The surface this binder covers is a patchwork of strands and loops on a DUF1541 domain-containing protein from Piscibacillus halophilus. Greasy isoleucines and methionines lie among small polar side chains and charges of both signs.

Target sequence: MPTYPVGSNAISQADHMGGMMENVEVTIVAAYETTAYATTYTSTNTGITIEEHKWIVQEEFLDVGEGKLEKGTKVHTNAEDMKGMKDTIHNIDFSLSTTVYMVNFNLPNGRKVTNHKWVVEEELESLE

The starting design is a 65-residue helical minibinder: DSRLEELMEAASNFLRRNKVSLSILKGAAGAATVKEFKKKFKKAIKTLSPDVQKEAFEMLKKFPD

This is the structural model for those sequences.
Amino acid sequence: MPTYPVGSNAISQADHMGGMMENVEVTIVAAYETTAYATTYTSTNTGITIEEHKWIVQEEFLDVGEGKLEKGTKVHTNAEDMKGMKDTIHNIDFSLSTTVYMVNFNLPNGRKVTNHKWVVEEELESLE
Amino acid sequence: DSRLEELMEAASNFLRRNKVSLSILKGAAGAATVKEFKKKFKKAIKTLSPDVQKEAFEMLKKFPD
Repeated sequence: MPTYPVGSNAISQADHMGGMMENVEVTIVAAYETTAYATTYTSTNTGITIEEHKWIVQEEFLDVGEGKLEKGTKVHTNAEDMKGMKDTIHNIDFSLSTTVYMVNFNLPNGRKVTNHKWVVEEELESLE
Repeated sequence: DSRLEELMEAASNFLRRNKVSLSILKGAAGAATVKEFKKKFKKAIKTLSPDVQKEAFEMLKKFPD
């Protein structure tokens, strides 16, 4: 049973997305255990290299099986967690075996973000 | 603009590398366009050293209006 059940709320302290998720209330829409990776890849949308992108999960890499991917391994993904990620090669920076969460939240301007992938359990706090 | 999320991530990484708090992005976080984000980001970094500002402008050139 995940620490933050589906349908519950938590506070995100995640530092990705330009800090827009720091100290933000999120709603849990999916949760499961896997290995989350920080990776470096070159965006097909902008051509920039995005370093230590957090997070892409084991199941999103092609043909890698269930074994933990070690730092420096190059792996392919067809996932599109961000624009420009589909069909890219990722260099593994580090990993964390934990519960990952898909979340909904509101941006400061009131726009809704739905089904955002991924936040790890270590980045969430209980509401007080 | 489809490039905005990538620009935000690049800006965050830039600040982290230079040991600057991401809190200075708070005013820019609500931006709806690359142009708006760049304007607010340039304002937020004016107190940083000239060398850091120069590096920031080089990064921003990768995201034309």

Every effect on binding described here, like every structure, comes from computation rather than experiment. A script picks the substitutions, always in the binder, and each variant is compared with the best design so far, the incumbent.

## Variant 1: positions 3 and 9

Could R3Y with E9H weaken the interaction with the target?

Prediction: Yes, it likely weakens it.

Both substitutions trade a charged side chain in the binder's first helix for a ring. Neither this variant nor the starting design settles into a reliable position on the target, so contacts cannot explain the result. The start remains the incumbent.

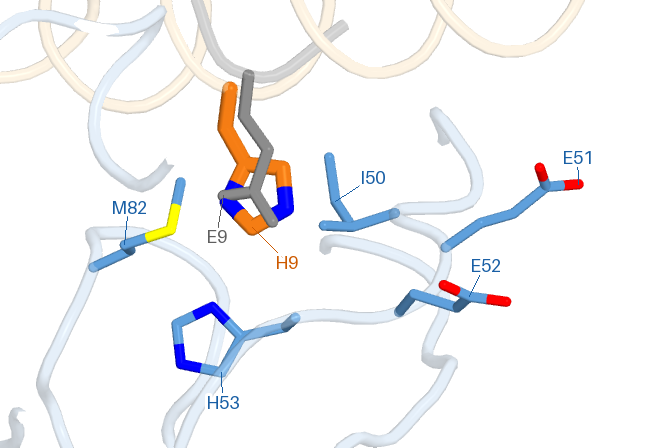
E9H is shown with the old side chain in gray, the new one in orange, and target residues including Ile50, His53 and Met82 in blue. The close-ups each come from a single predicted structure, whose polar contacts are dashed; a bond that most other predictions lack is treated as absent in the text.

## Variant 2: positions 3 and 12

Do R3V and S12A leave binding unchanged?

Prediction: No, computed binding goes down.

The first helix gives up a charge and a hydroxyl for small nonpolar groups. The binder's placement is still uncertain, leaving the cause unknown, and neither substitution is kept.

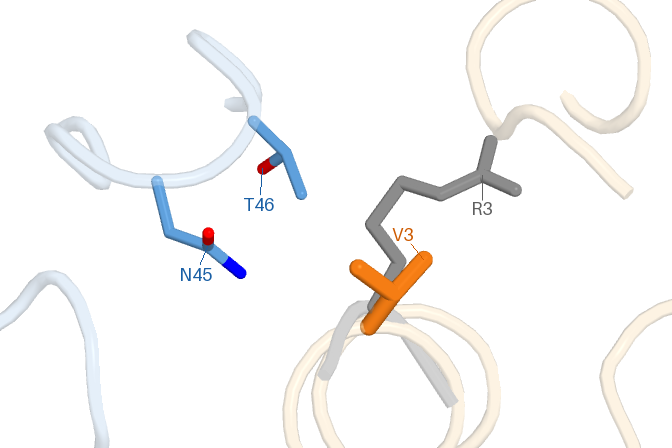
R3V is shown with target Asn45 and Thr46.

## Variant 3: positions 6 and 63

Do E6D and F63D weaken or strengthen binding to the target?

Prediction: They are expected to weaken it.

One shortens an acid in the first helix, and the other replaces an aromatic loop residue with an acid. Again there is no trustworthy interface to interpret, and the starting design stays.

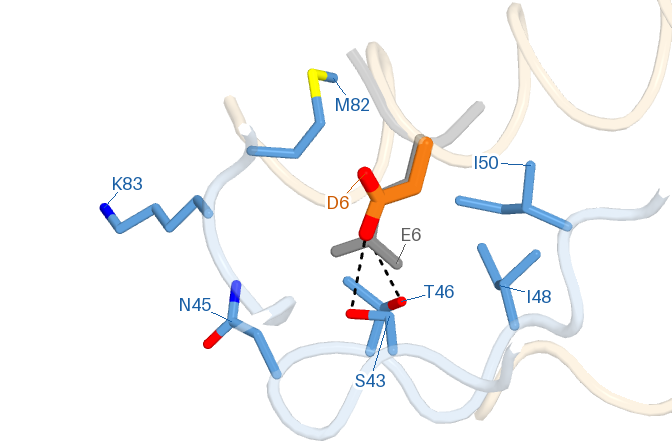
E6D appears with target residues including Ser43, Asn45 and Thr46.

## Variant 4: positions 10 and 12

Briefly: what do A10V and S12Q do for binding?

Prediction: They improve modelled binding greatly.

The binder now has a defined position, with its first helix against the target. Val10 rests on target Ile48 and Ile50, a natural match between branched hydrophobic side chains. Gln12, longer than the serine it replaces, lies against target Gly18 and hydrogen-bonds to the backbone there and at target Asp15.

A greasy contact and a directional polar one plausibly anchor the helix together, though their shares cannot be separated. This variant becomes the incumbent.

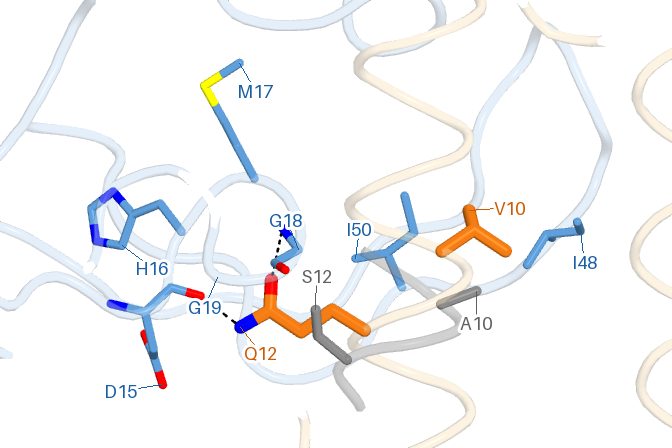
S12Q and A10V are shown with target residues including Asp15, Gly18, Ile48 and Ile50.

## Variant 5: positions 1 and 5

Does the variant with D1Y and E5I hold on to the target more tightly?

Prediction: Seemingly not; its predicted grip loosens.

Binder Asp1 only grazes target Arg111, whereas Tyr1 lies against target Leu107, Arg111 and Val113. Ile5 keeps Glu5's contact with target Met17 and adds Met82. Among other shifts, however, binder Glu6 loses its hydrogen bond to target Thr46, and binder Phe63 leaves target Ile48. Those losses may outweigh the added hydrophobic contact. The incumbent stays.

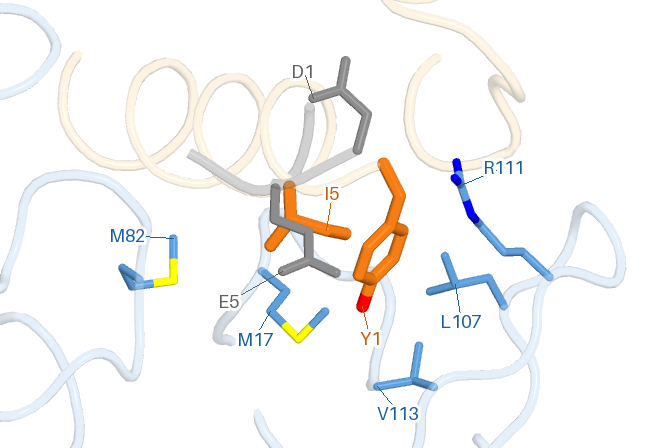
E5I and D1Y appear with target Met17, Met82, Leu107, Arg111 and Val113.

## Variant 6: positions 3 and 27

Could R3Q with G27E weaken the interaction with the target?

Prediction: Unlikely; it is predicted to strengthen it.

Binder Arg3 leans on target Lys83, putting like charges together. Neutral Gln3 hydrogen-bonds to target Asn45 instead, which may be a more comfortable arrangement. Position 27 makes no lasting target contact before or after, but replacing flexible glycine could steady the second helix. Both substitutions carry forward.

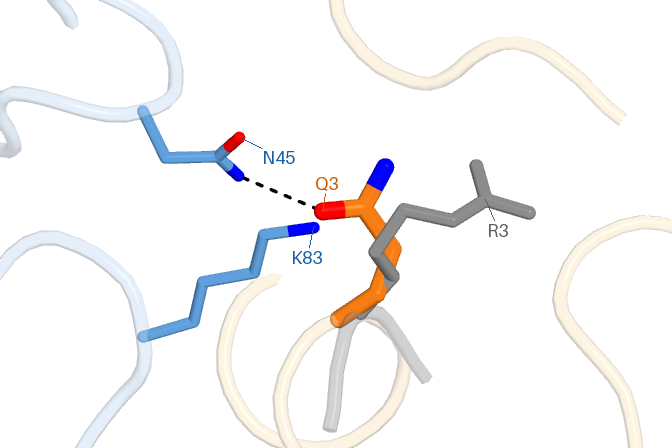
R3Q is shown with target Asn45 and Lys83.

## Variant 7: positions 13 and 17

Do N13Q and R17K leave binding unchanged?

Prediction: Yes, computed binding is about the same.

In the first helix, Asn13 touches target Glu51 and hydrogen-bonds to its backbone. The longer Gln13 bonds to the backbone of both target Thr49 and Glu51. Lys17 forms a salt bridge with that glutamate, which Arg17 only brushes. These additions bring no clear gain, perhaps because polar groups must give up water to pair. The incumbent is retained.

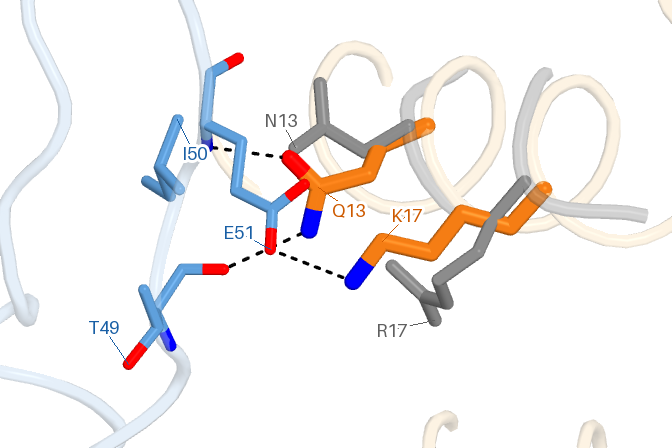
N13Q and R17K appear with target Thr49, Ile50 and Glu51.

## Variant 8: positions 13 and 64

Do N13Q and P64K weaken or strengthen binding to the target?

Prediction: They are expected to strengthen it.

Gln13 again adds a backbone hydrogen bond at target Thr49 to the one at Glu51. Position 64, in the binder's tail, has no steady target contact as proline or lysine. Elsewhere, binder Arg17 gains a salt bridge with target Glu51, and the backbone of binder Gly30 bonds to target Asn109.

Since N13Q brings no gain alongside R17K, its hydrogen bonds alone do not explain this result. The pair joins the incumbent.

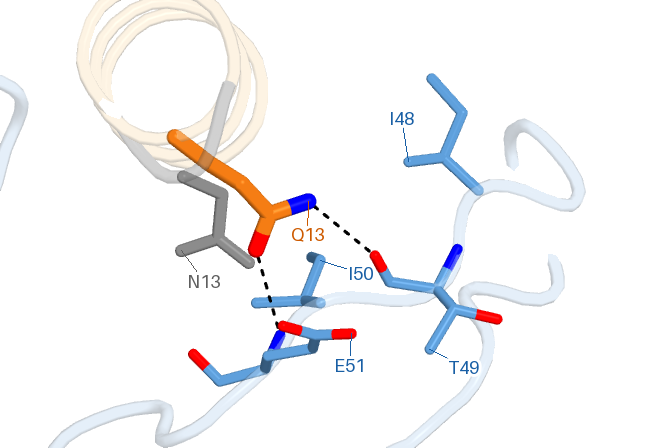
N13Q is shown with target Ile48, Thr49, Ile50 and Glu51.

## Variant 9: positions 29 and 32

Briefly: what do A29I and A32E do for binding?

Prediction: They impair modelled binding.

In the second helix, Ile29 sits against target Met20, as alanine does. In the following loop, Ala32 skims target Asn109 and Arg111, while Glu32 hydrogen-bonds to the former and rests on the latter. Yet binder Met8 loses contact with target Met17, so the extra bulk may shift how the binder sits. Neither substitution is kept.

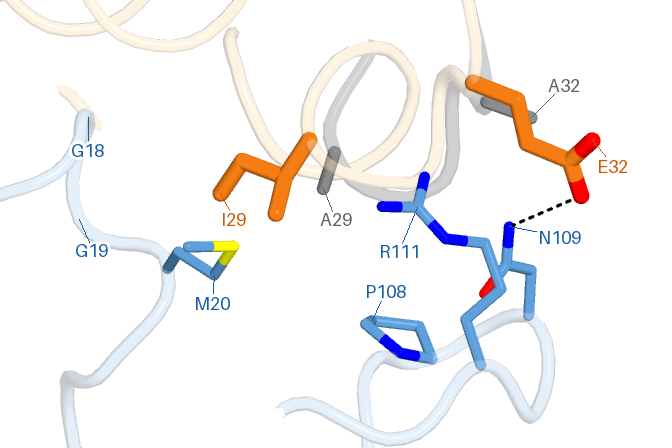
A29I and A32E appear with target residues including Met20, Asn109 and Arg111.

## Variant 10: positions 9 and 32

Does the variant with E9H and A32Y hold on more tightly?

Prediction: Seemingly not; its computed grip loosens.

Binder Glu9 lies against target Ile50 and His53 and hydrogen-bonds to that histidine. His9 keeps both neighbours but bonds to the backbone of target Glu51 instead. Tyr32 settles against target Arg111, while binder Val10 loses touch with target Ile50. Disturbing the middle of the first helix may cost more than the tyrosine adds. The incumbent stands.

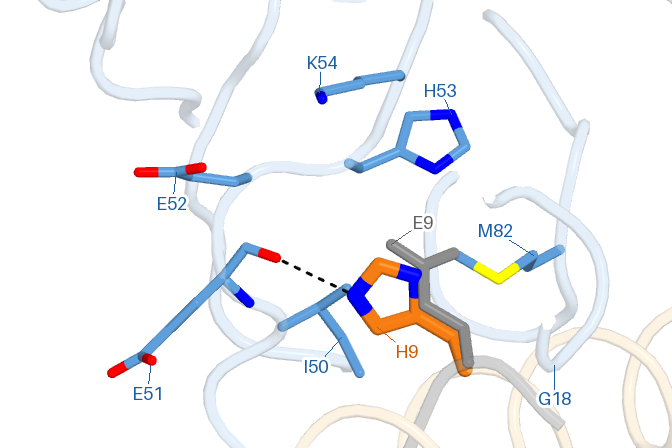
E9H is shown with target residues including Ile50, Glu51 and His53.

## Variant 11: positions 17 and 32

Could R17L with A32M weaken the interaction?

Prediction: Yes, it likely weakens it.

Leucine cannot replace Arg17's salt bridge to target Glu51 and finds no lasting contact of its own. Met32 makes fuller contact with target Arg111 than alanine does. The missing charge pair is a plausible cause, although it is not tested alone. The variant is dropped.

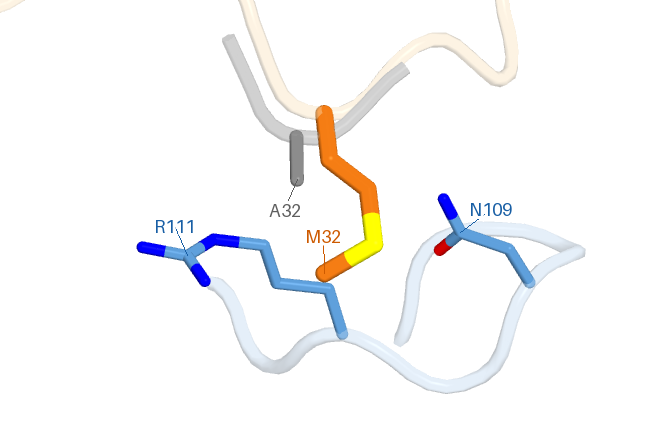
A32M appears with target Asn109 and Arg111.

## Variant 12: positions 2 and 17

Do S2D and R17K leave binding unchanged?

Prediction: No, predicted binding goes up.

Just before the first helix, Ser2 already touches target Lys83. Asp2 keeps that contact and adds a salt bridge, while Lys17 preserves arginine's bridge to target Glu51. Binder Glu5 also gains contact with target Met82. The new charge pair is a tempting explanation, but either substitution could contribute. Both enter the incumbent.

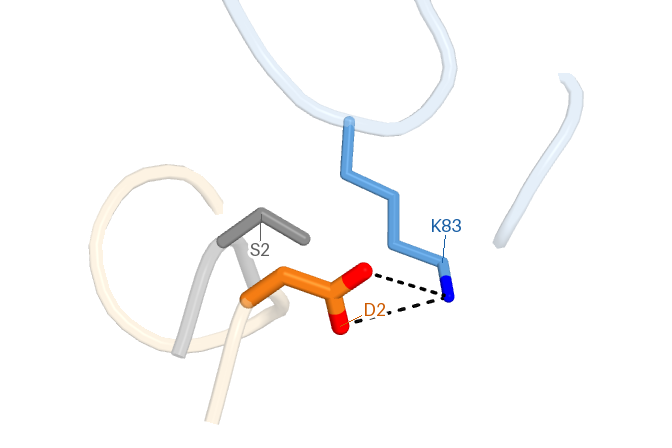
S2D is shown with target Lys83.

## Variant 13: positions 25 and 32

Do L25I and A32E weaken or strengthen binding?

Prediction: Neither; modelled binding is roughly steady.

Leucine and isoleucine are the same size, and from the second helix either one covers target Gly18. Glu32, like alanine, only grazes target Arg111, forming no salt bridge despite their opposite charges. The incumbent is unchanged.

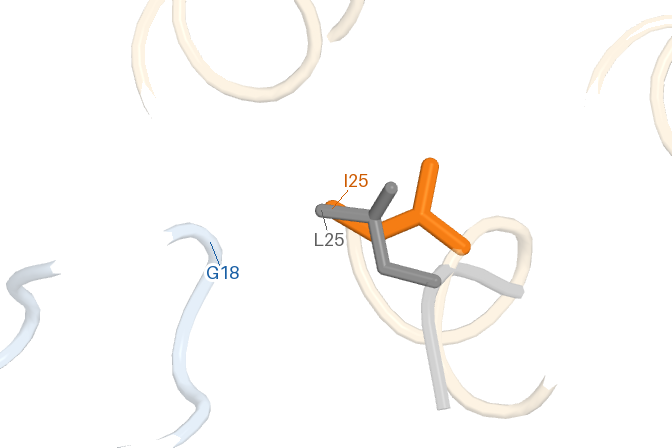
L25I appears with target Gly18.

## Variant 14: positions 20 and 32

Briefly: what do V20A and A32E do for binding?

Prediction: They have essentially no computed effect.

Binder loop position 20 has no stable target contact as valine or alanine. Glu32 brushes target Asn109 as well as Arg111, engaging neither firmly, and the incumbent stays. With A32E tolerated again, A29I looks the likelier problem in variant 9, although that comparison uses an earlier incumbent.

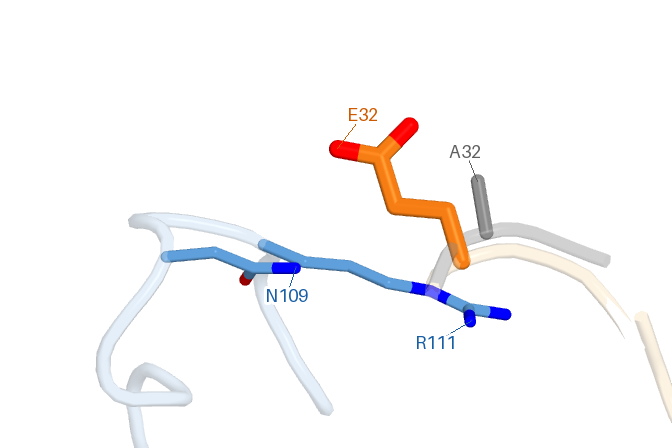
A32E is shown with target Asn109 and Arg111.

## Variant 15: positions 9 and 30

Does the variant with E9D and G30I hold on more tightly?

Prediction: Seemingly not; its modelled grip loosens.

Asp9 keeps the hydrogen bond to target His53 but, being one carbon shorter than glutamate, loses the close fit against target Ile50 and His53. Ile30 retains glycine's backbone bond to target Asn109 and adds contact with target Met20, Pro108 and Asn109. The cost could come from lost reach at position 9 or from straining a loop suited to glycine. Neither substitution carries forward.

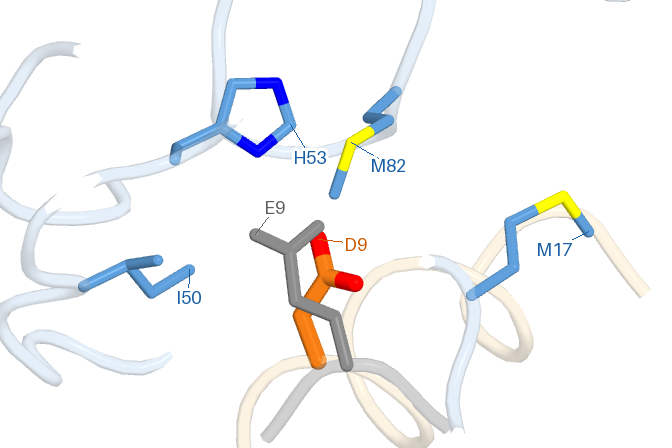
E9D appears with target Met17, Ile50, His53 and Met82.

## Variant 16: positions 17 and 57

Could K17R with F57K weaken the interaction?

Prediction: Unlikely; it is expected to stay similar.

Arg17 makes the same salt bridge to target Glu51 as Lys17, suggesting that either positive side chain serves. Position 57, in the fourth helix, has no lasting target contact in either form. The incumbent holds.

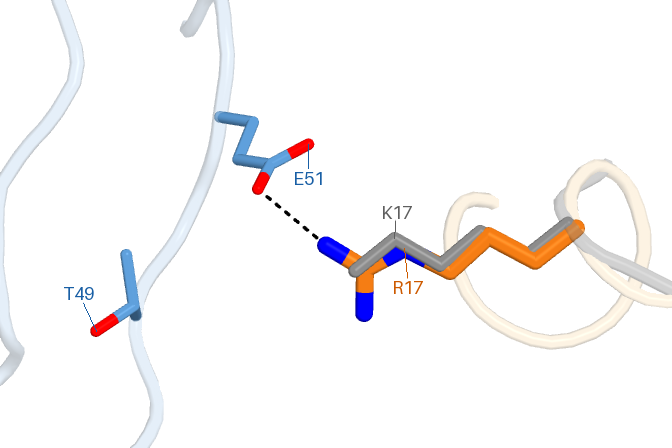
K17R is shown with target Thr49 and Glu51.

## What this target wants

The best design overall is variant 12, carrying S2D, R3Q, A10V, S12Q, N13Q, R17K, G27E and P64K. It has a confidently modelled interface and is predicted to bind far better than the start.

Final sequence: DDQLEELMEVAQQFLRKNKVSLSILKEAAGAATVKEFKKKFKKAIKTLSPDVQKEAFEMLKKFKD

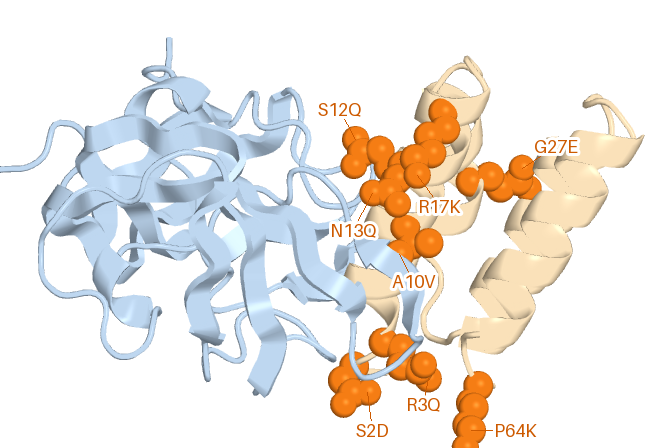
The whole final complex shows the target in pale blue and the binder in pale orange, with side chains that differ from the start as orange spheres.

The predictions favor an interface carried by the binder's first helix. At its centre, a compact hydrophobic Val10 meets target Ile48 and Ile50, while Gln12 and Gln13 reach the target's backbone. Glu9 has the length to lie against target Ile50 and the polarity to bond with target His53. Polar Gln3 and Glu6 bond around target Asn45.

Complementary charges flank this centre: an acid at position 2 for target Lys83, Arg16 for target Asp15, and lysine or arginine at 17 for target Glu51. Farther along the binder, the predictions accept leucine or isoleucine at 25 over target Gly18, and favor keeping Ala29 and Gly30 small.

Because substitutions come in pairs, the warnings are tentative. The predictions argue against shortening Glu9 or swapping it for histidine, removing the charge at 17, and adding bulk at the edges merely to touch more of the target. Such extra contacts repeatedly accompany losses along the first helix and weaker predicted binding.